# Mutations in a helical minibinder against a DUF2141 domain

## The starting design

The starting design was an 80-residue minibinder that rested two helices against a DUF2141 domain-containing protein from Pseudomonadota. All structures and binding effects described here were computed, and none was measured.

Target sequence: MKELFLSLAALAALTAHAADLRIEVTVPAQKQGAVLAALFDRSEGFPRGKPLQVATAQPGDGMAVVQFVGLPEGDYAVSVFLDENSNMKLDANVFGVPTELYGFSRNARSALGPPPFADAAFRVGADAPPQVIELK

Starting binder sequence: QELSQEEMMEEMMKKAEKEMAKAEAKMKAMKKAFKEAGGGDDEEVEEHFETMMQWYQFFIFMRFILKYVLEEQKKKKKQQ

Computed backbone of the complex, before any changes:
């Protein structure tokens, strides 16, 4: 009983000063697999370091939906990746770019490397507008 | 003892970092061979190899995160 009351108080505190973030990942037609999303709250490590939260979802009707809950106010970035059963090799492209589909929040684009945190970052305040990310 | 969710993430990160370091070493060796074969040594060459390494490491990392998620899901099913 005490543990239940403590958990409820923690939830109430989170909802008073935290937001739930909805990520809508657009998946190209005829692509199959699981969408993996990684959430970051700092530039250090983005997008190849330890994430704050991770989640997966299956696409339905060309969209996969992921939620991250209990986010304090701050700047966040999200990276997403489509796992088509992990059969693709990292060196399938002469430019050194893997052929697996990926995306970043704000639809940040980089021709030759992952974007910096600042380009992908968005603000979570009292509200967290849904983020739409297109796999490419 | 059974690892906590945070401890499992830390262990996975250590494995991912080890594999990313191997990819970096391989990329540096390829760059050195390219320069020794007369391919140039300018800033553009440096930027291209750095870019290749960053993408390579990104996808290695994402595959380890996926492995962590799948292992976590398998663990939950066995506890049912």

Helix 2 made most of the contacts. Its Trp55, Phe58 and Phe59 packed around target Tyr102, and its Phe61 lay against target Phe40 and the loop from Pro47 to Pro51. Farther along, binder Ile65 and Val69 met strand residues, including target Val54. Helix 1 touched one edge of the site, where its Glu6 and Glu10 formed salt bridges with target Lys50.

Each step was made on the baseline, the best design up to that point, and compared with it.

## Step 1: L66K

Binder Leu66, on helix 2, packed against target Asp83. Replacing it with lysine was predicted to strengthen binding. Lys66 kept the contact and added a salt bridge, probably a better match for a carboxylate than a purely nonpolar side chain. The mutation was carried into the baseline.

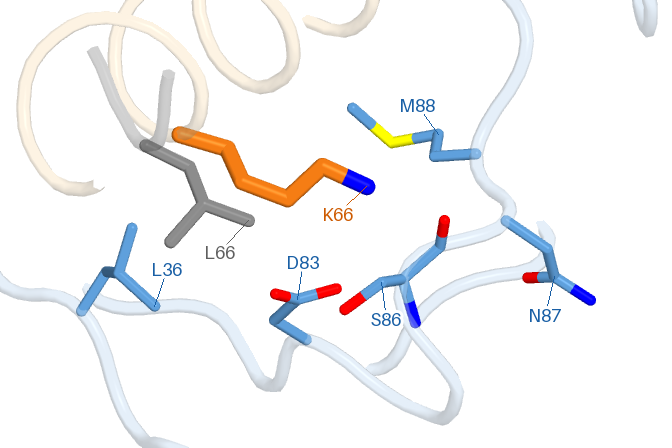
L66K near target Asp83 and Met88, with the old side chain in gray, the new one in orange and target residues in blue. These views use one predicted model apiece and draw its polar contacts as dashes; the text counts only contacts that most of the models share.

## Step 2: M52A and I60Y

On helix 2, Met52 touched target Phe95 and Gly96, and Ile60 touched target Leu90. The pair of mutations was predicted to impair binding. Ala52 retained only Phe95, while Tyr60 hardly reached Leu90. Reduced nonpolar packing at either site could have been responsible.

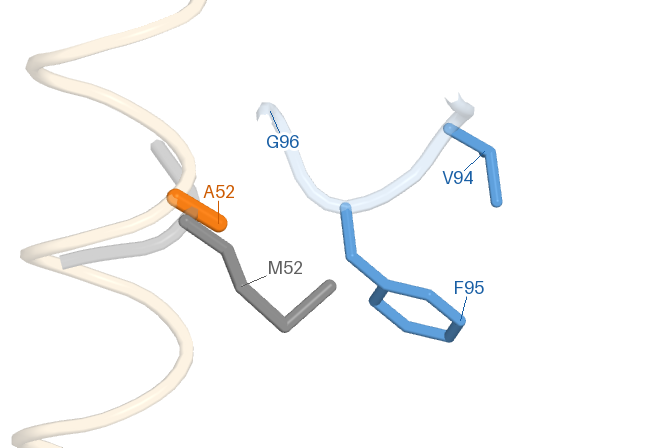
M52A beside target Val94, Phe95 and Gly96.

## Step 3: W55Q

Binder Trp55 lay against target Gly96, Pro98, Tyr102, Gly113 and Pro114. Glutamine here was predicted to be deleterious. It reached only Gly113, suggesting that a smaller, polar side chain could not replace the broad indole face among these rings.

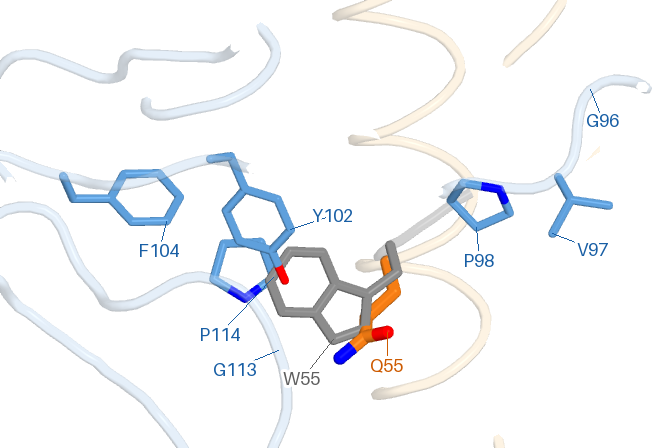
W55Q among target Pro98, Tyr102, Gly113 and Pro114.

## Step 4: R63K and K66A

Binder Arg63 packed along target Met88, Lys89 and Leu90, while Lys66 paired with target Asp83. Together, the mutations were predicted to be neutral, and the baseline was kept. Ala66 lost the salt bridge, but Lys63 paired with target Asp83 and Glu100. A positive charge supplied from the neighboring helical turn may have compensated.

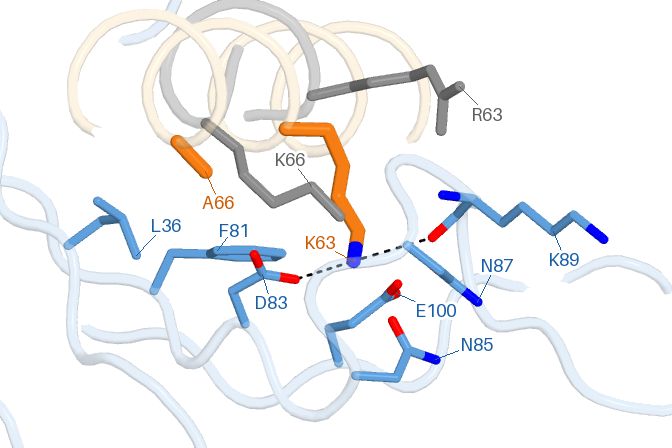
R63K and K66A near target Asp83, Lys89 and Glu100.

## Step 5: E10L and M62S

Glu10 of helix 1 formed a salt bridge with target Lys50, and Met62 of helix 2 contacted target Phe81, Met88 and Glu100. Predicted binding was essentially unchanged, so neither mutation was retained. Leu10 packed against Lys50, and Ser62 kept Phe81 while hydrogen bonding to Glu100. These new interactions may have offset those lost.

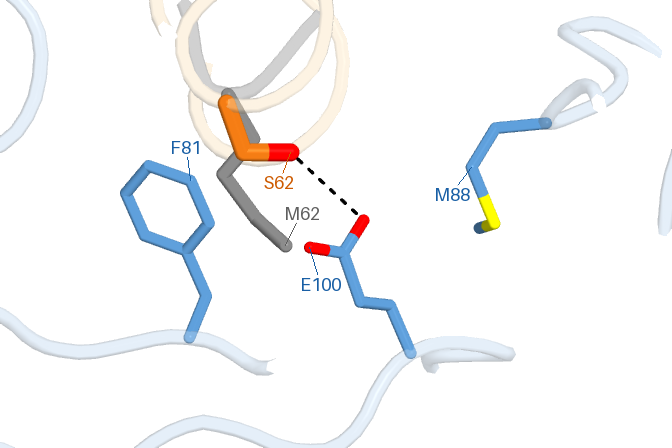
M62S near target Phe81, Met88 and Glu100.

## Step 6: R63D

This mutation reversed the charge of binder Arg63, which lay along target Met88 to Leu90. The predicted effect was neutral. Asp63 only grazed Met88, while binder Lys66 gained a salt bridge to target Glu100. The arginine's contacts appeared dispensable, although the baseline kept it.

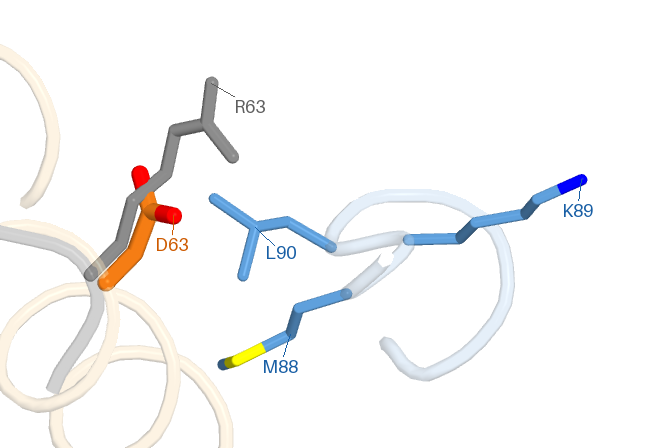
R63D beside target Met88, Lys89 and Leu90.

## Step 7: T51A and K67L

On helix 2, Thr51 packed against target Leu112, and Lys67 had no stable contact with the target. The combination was predicted to improve binding, and both mutations entered the baseline. Ala51 still touched Leu112, and Leu67 gained contact with target Met88. Binder Trp55 also formed a hydrogen bond to the Leu112 backbone. A closer approach to that loop and the added nonpolar contact were both plausible causes, but the step did not separate them.

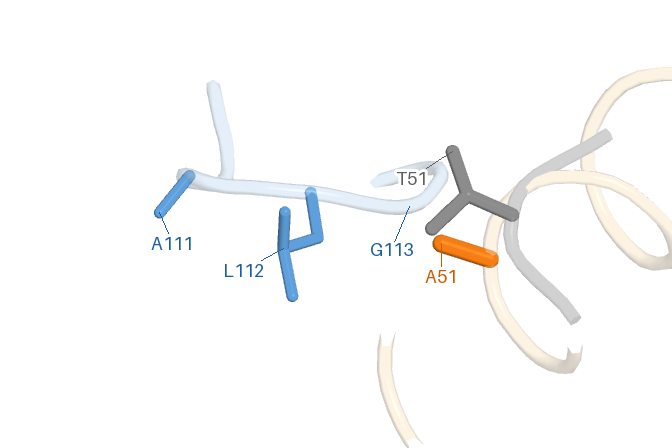
T51A next to target Ala111, Leu112 and Gly113.

## Step 8: R63K

In the new baseline, binder Arg63 hydrogen bonded to the backbone of target Asn87, Met88 and Lys89 and packed against Leu90. Lysine was predicted to leave binding about the same and was not adopted. It kept only the Leu90 contact, implying that the hydrogen bonds contributed little overall.

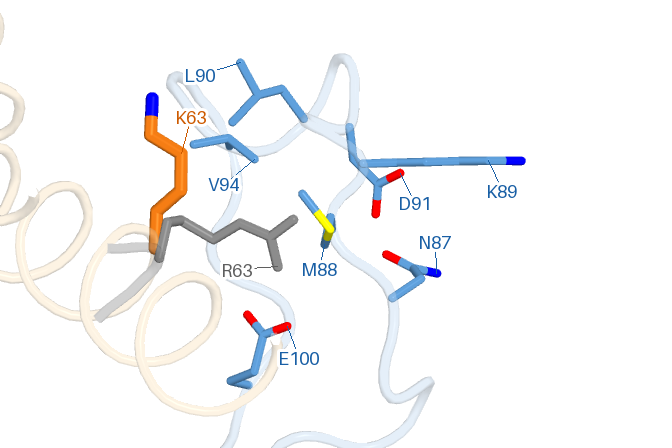
R63K along the target loop from Asn87 to Asp91.

## Step 9: I65Y and K66R

Binder Ile65 packed against target Pro51, Val54 and Phe81. Lys66 bridged target Asp83 and Glu100 and also touched Leu36, Phe81 and Met88. The double mutation was predicted to weaken binding substantially.

Tyr65 left Phe81 and reached target Gly49 and Lys50, while binder Met9 and Glu10 lost interactions with that same loop. Arg66 paired with Asp83 but not Glu100. The bulky tyrosine may have crowded helix 1, though the arginine could also have contributed.

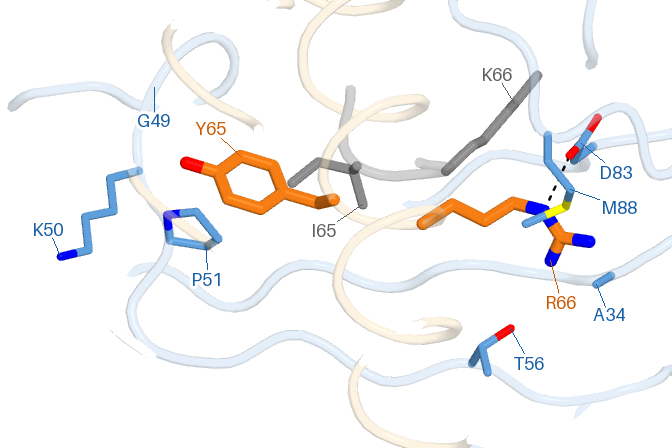
I65Y and K66R near target Lys50, Pro51 and Asp83.

## Step 10: E10K and Q57R

Binder Glu10 paired with target Lys50, and Gln57 hydrogen bonded to target Arg48. Making both positions basic was predicted to be deleterious. Lys10 scarcely contacted Lys50, and Arg57 sat close to the like charge of Arg48. Repulsion from this basic loop was a likely cause, at one position or both.

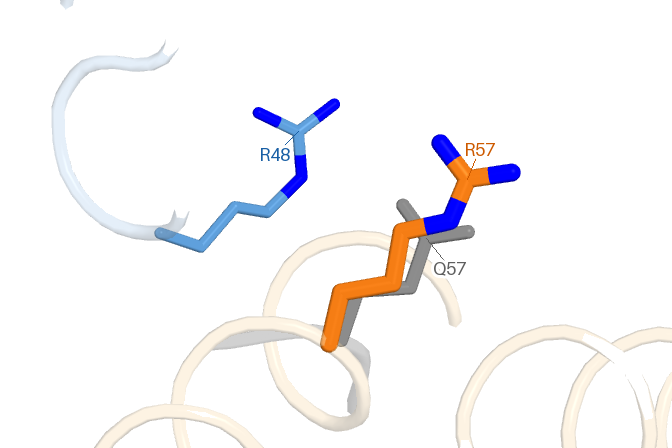
Q57R beside target Arg48.

## Step 11: M13P and F58R

Met13 of helix 1 covered target Gly49 and Lys50, and Phe58 of helix 2 packed against target Pro47, Ser79, Tyr102 and Phe104. These mutations were predicted to impair binding severely, and the variant could not be placed reliably on the target. Proline may have disrupted helix 1, and arginine would have put a charge into a largely nonpolar site. Either might have sufficed.

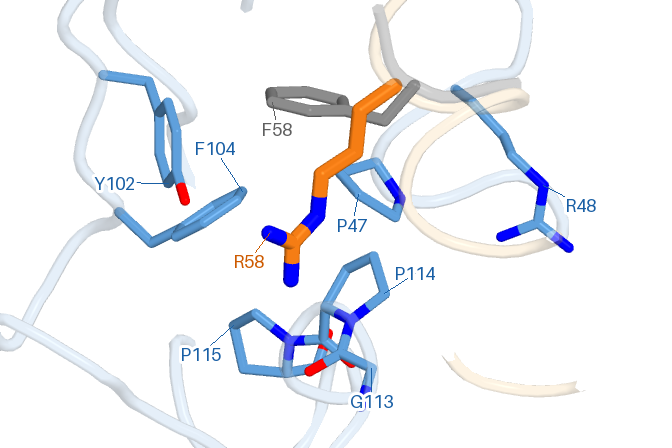
F58R, with the variant laid onto the baseline's pose, near target Pro47, Tyr102 and Phe104.

## Step 12: I60M

Binder Ile60 touched only target Leu90. Methionine in its place was predicted to weaken binding. Met60 made no lasting contact, and neighboring binder Phe61 lost target Ala38 and Phe40. The compact, branched isoleucine may have helped seat the helix in a way the flexible methionine did not.

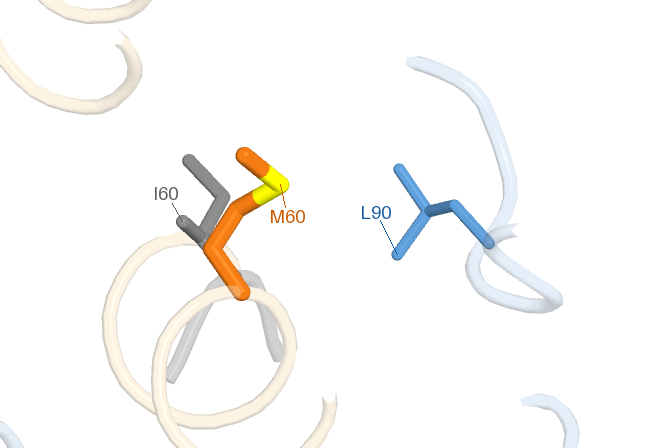
I60M beside target Leu90.

## Step 13: I60F

The same isoleucine, resting on target Leu90, was next changed to phenylalanine. This mutation was predicted to be strongly deleterious. Phe60 had no stable target contact, and binder Met52 and Tyr56 lost target Phe95 and Val94, respectively. Like methionine and tyrosine, phenylalanine engaged Leu90 poorly, suggesting that shape mattered more than hydrophobicity. The contacts did not fully explain the size of the effect.

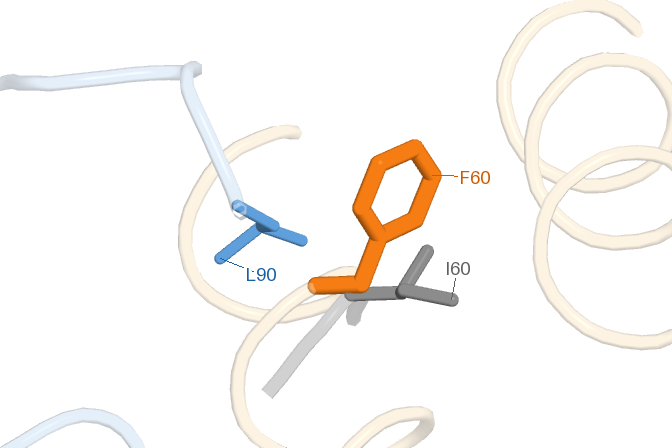
I60F beside target Leu90.

## Step 14: M13N and F61D

Binder Met13 lay over target Gly49 and Lys50, and Phe61 contacted target Ala38, Phe40, Arg48, Gly49 and Pro51. A large loss of binding was predicted, with no dependable model of the complex. Burying aspartate where an aromatic ring had packed would probably be costly, but the asparagine's share remained unknown.

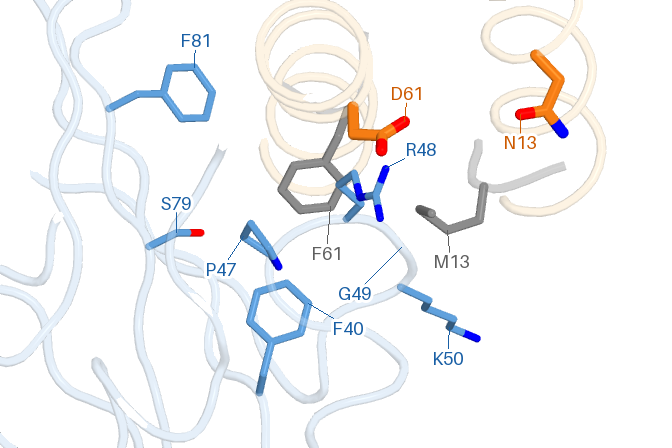
F61D and M13N near target Phe40 and the loop from Pro47 to Lys50.

## Step 15: G38S and Y56K

Gly38 sat in a binder loop without persistent target contact, while Tyr56 of helix 2 packed against target Leu90 and Val94. The pair was predicted to be neutral and was not carried forward. Neither new residue engaged the target steadily, suggesting that the tyrosine's packing was not essential.

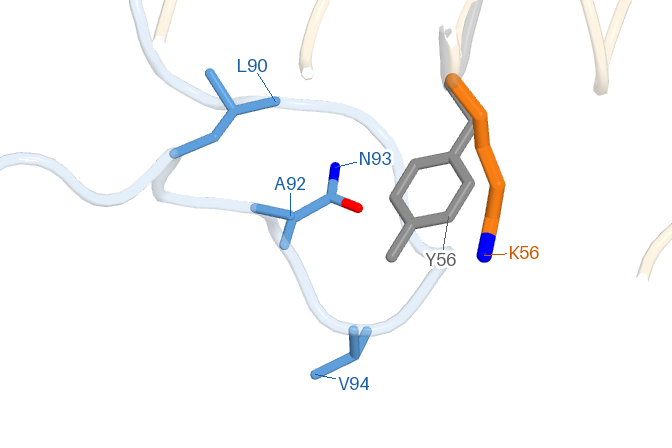
Y56K near target Leu90 and Val94.

## Step 16: R63W

Tryptophan replaced binder Arg63 and its hydrogen bonds along target Asn87 to Lys89. No appreciable change in binding was predicted, and the baseline stood. Trp63 packed along target Met88 to Leu90 and kept a hydrogen bond to the Met88 backbone. The position evidently had room for a large ring but gained little from it.

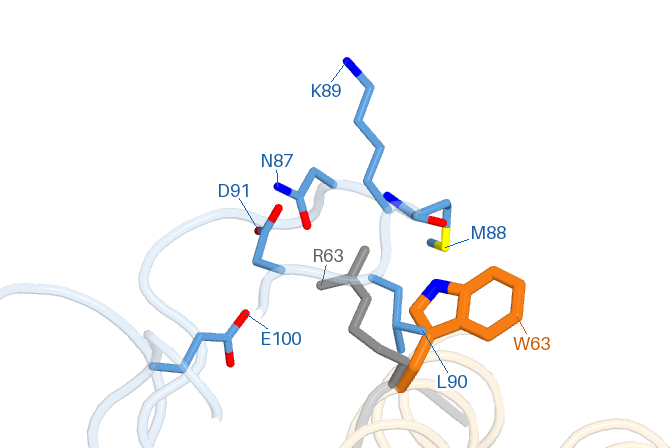
R63W alongside target Met88, Lys89 and Leu90.

## Step 17: A51T and Y56K

Binder Ala51, which touched target Leu112, reverted to threonine, and Tyr56, on target Leu90 and Val94, again became lysine. This combination was predicted to impair binding. Thr51 only brushed target Leu112 and Gly113, Lys56 made no stable contact, and binder Trp55 lost its hydrogen bond to Leu112. Because Y56K had been tolerated alongside G38S, the reversion was the likelier cause, although it was not tested alone.

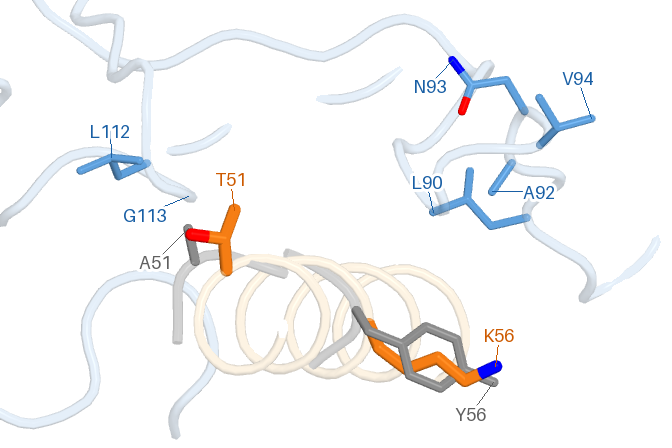
A51T and Y56K near target Leu112, Gly113, Leu90 and Val94.

## Step 18: R63I and L70I

Binder Arg63 hydrogen bonded to the target loop around Met88, a residue that binder Leu70 only grazed. With isoleucine at both positions, predicted binding stayed about level, and the baseline was retained. Ile63 made marginal contact with target Met88 and Leu90, and Ile70 made no lasting contact, consistent with minor roles for both positions.

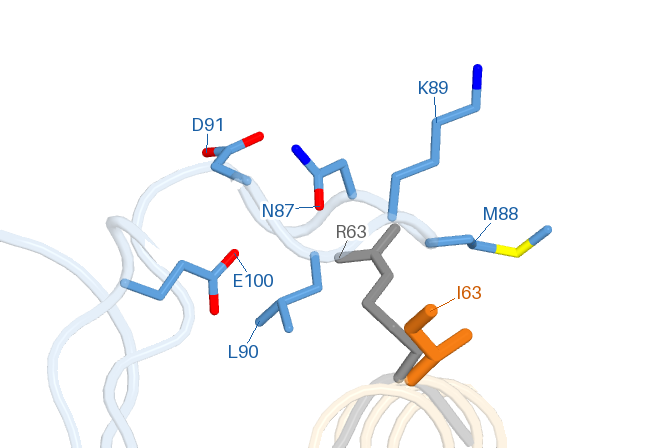
R63I near target Met88 and Leu90.

## Step 19: I65L

Binder Ile65 sat against target Pro51, Val54 and Phe81. Leucine was predicted to be neutral and was not adopted. It lost Pro51 but kept Val54 and Phe81, so an aliphatic side chain of the same size appeared adequate.

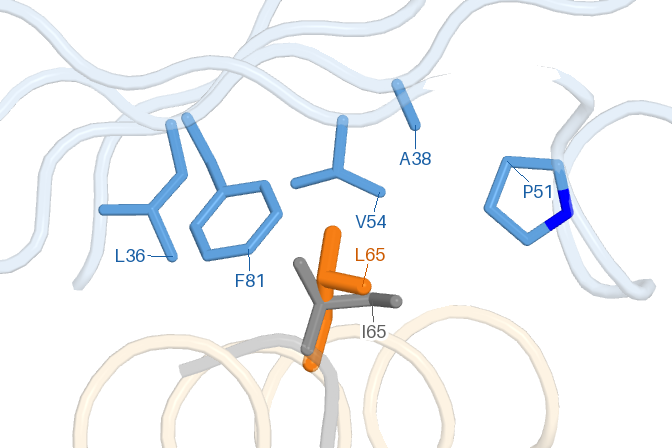
I65L among target Pro51, Val54 and Phe81.

## The final design

The best design was the one from step 7, carrying T51A, L66K and K67L. It was predicted to bind more strongly than the starting design, and its interface was modelled with confidence.

Final binder sequence: QELSQEEMMEEMMKKAEKEMAKAEAKMKAMKKAFKEAGGGDDEEVEEHFEAMMQWYQFFIFMRFIKLYVLEEQKKKKKQQ

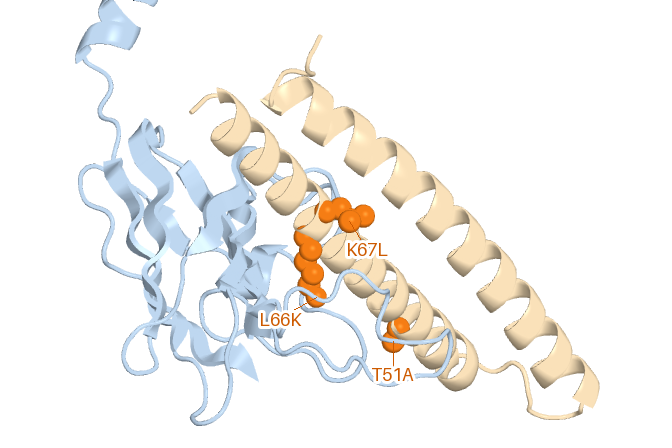
The final complex, with the target in pale blue, the binder in pale orange and side chains that differ from the start as orange spheres.

## What the target wants from a binder

The predictions favored a helix with an aromatic core: binder Trp55 and Phe58 against target Tyr102 and Phe104, and Phe61 against target Phe40 and Pro51. Polar or charged replacements at these positions accompanied predicted losses, although only Trp55 was tested alone. Beside this core, isoleucine suited binder position 60, against target Leu90, better than methionine or an aromatic ring. Position 65 accepted isoleucine or leucine over target Val54 and Phe81.

Around the core, the predictions favored a lysine within reach of target Asp83 and Glu100, supplied here by binder position 66. They also favored the combination of a small residue at 51, next to target Leu112, and leucine at 67, against target Met88. Binder position 63 tolerated basic, acidic, aromatic and aliphatic side chains with little predicted effect.

On evidence from paired mutations, the predictions argued against adding positive charge opposite target Arg48 and Lys50, combining tyrosine at binder position 65 with arginine at 66, and replacing binder Met13 with proline or asparagine where it covered the target's basic loop.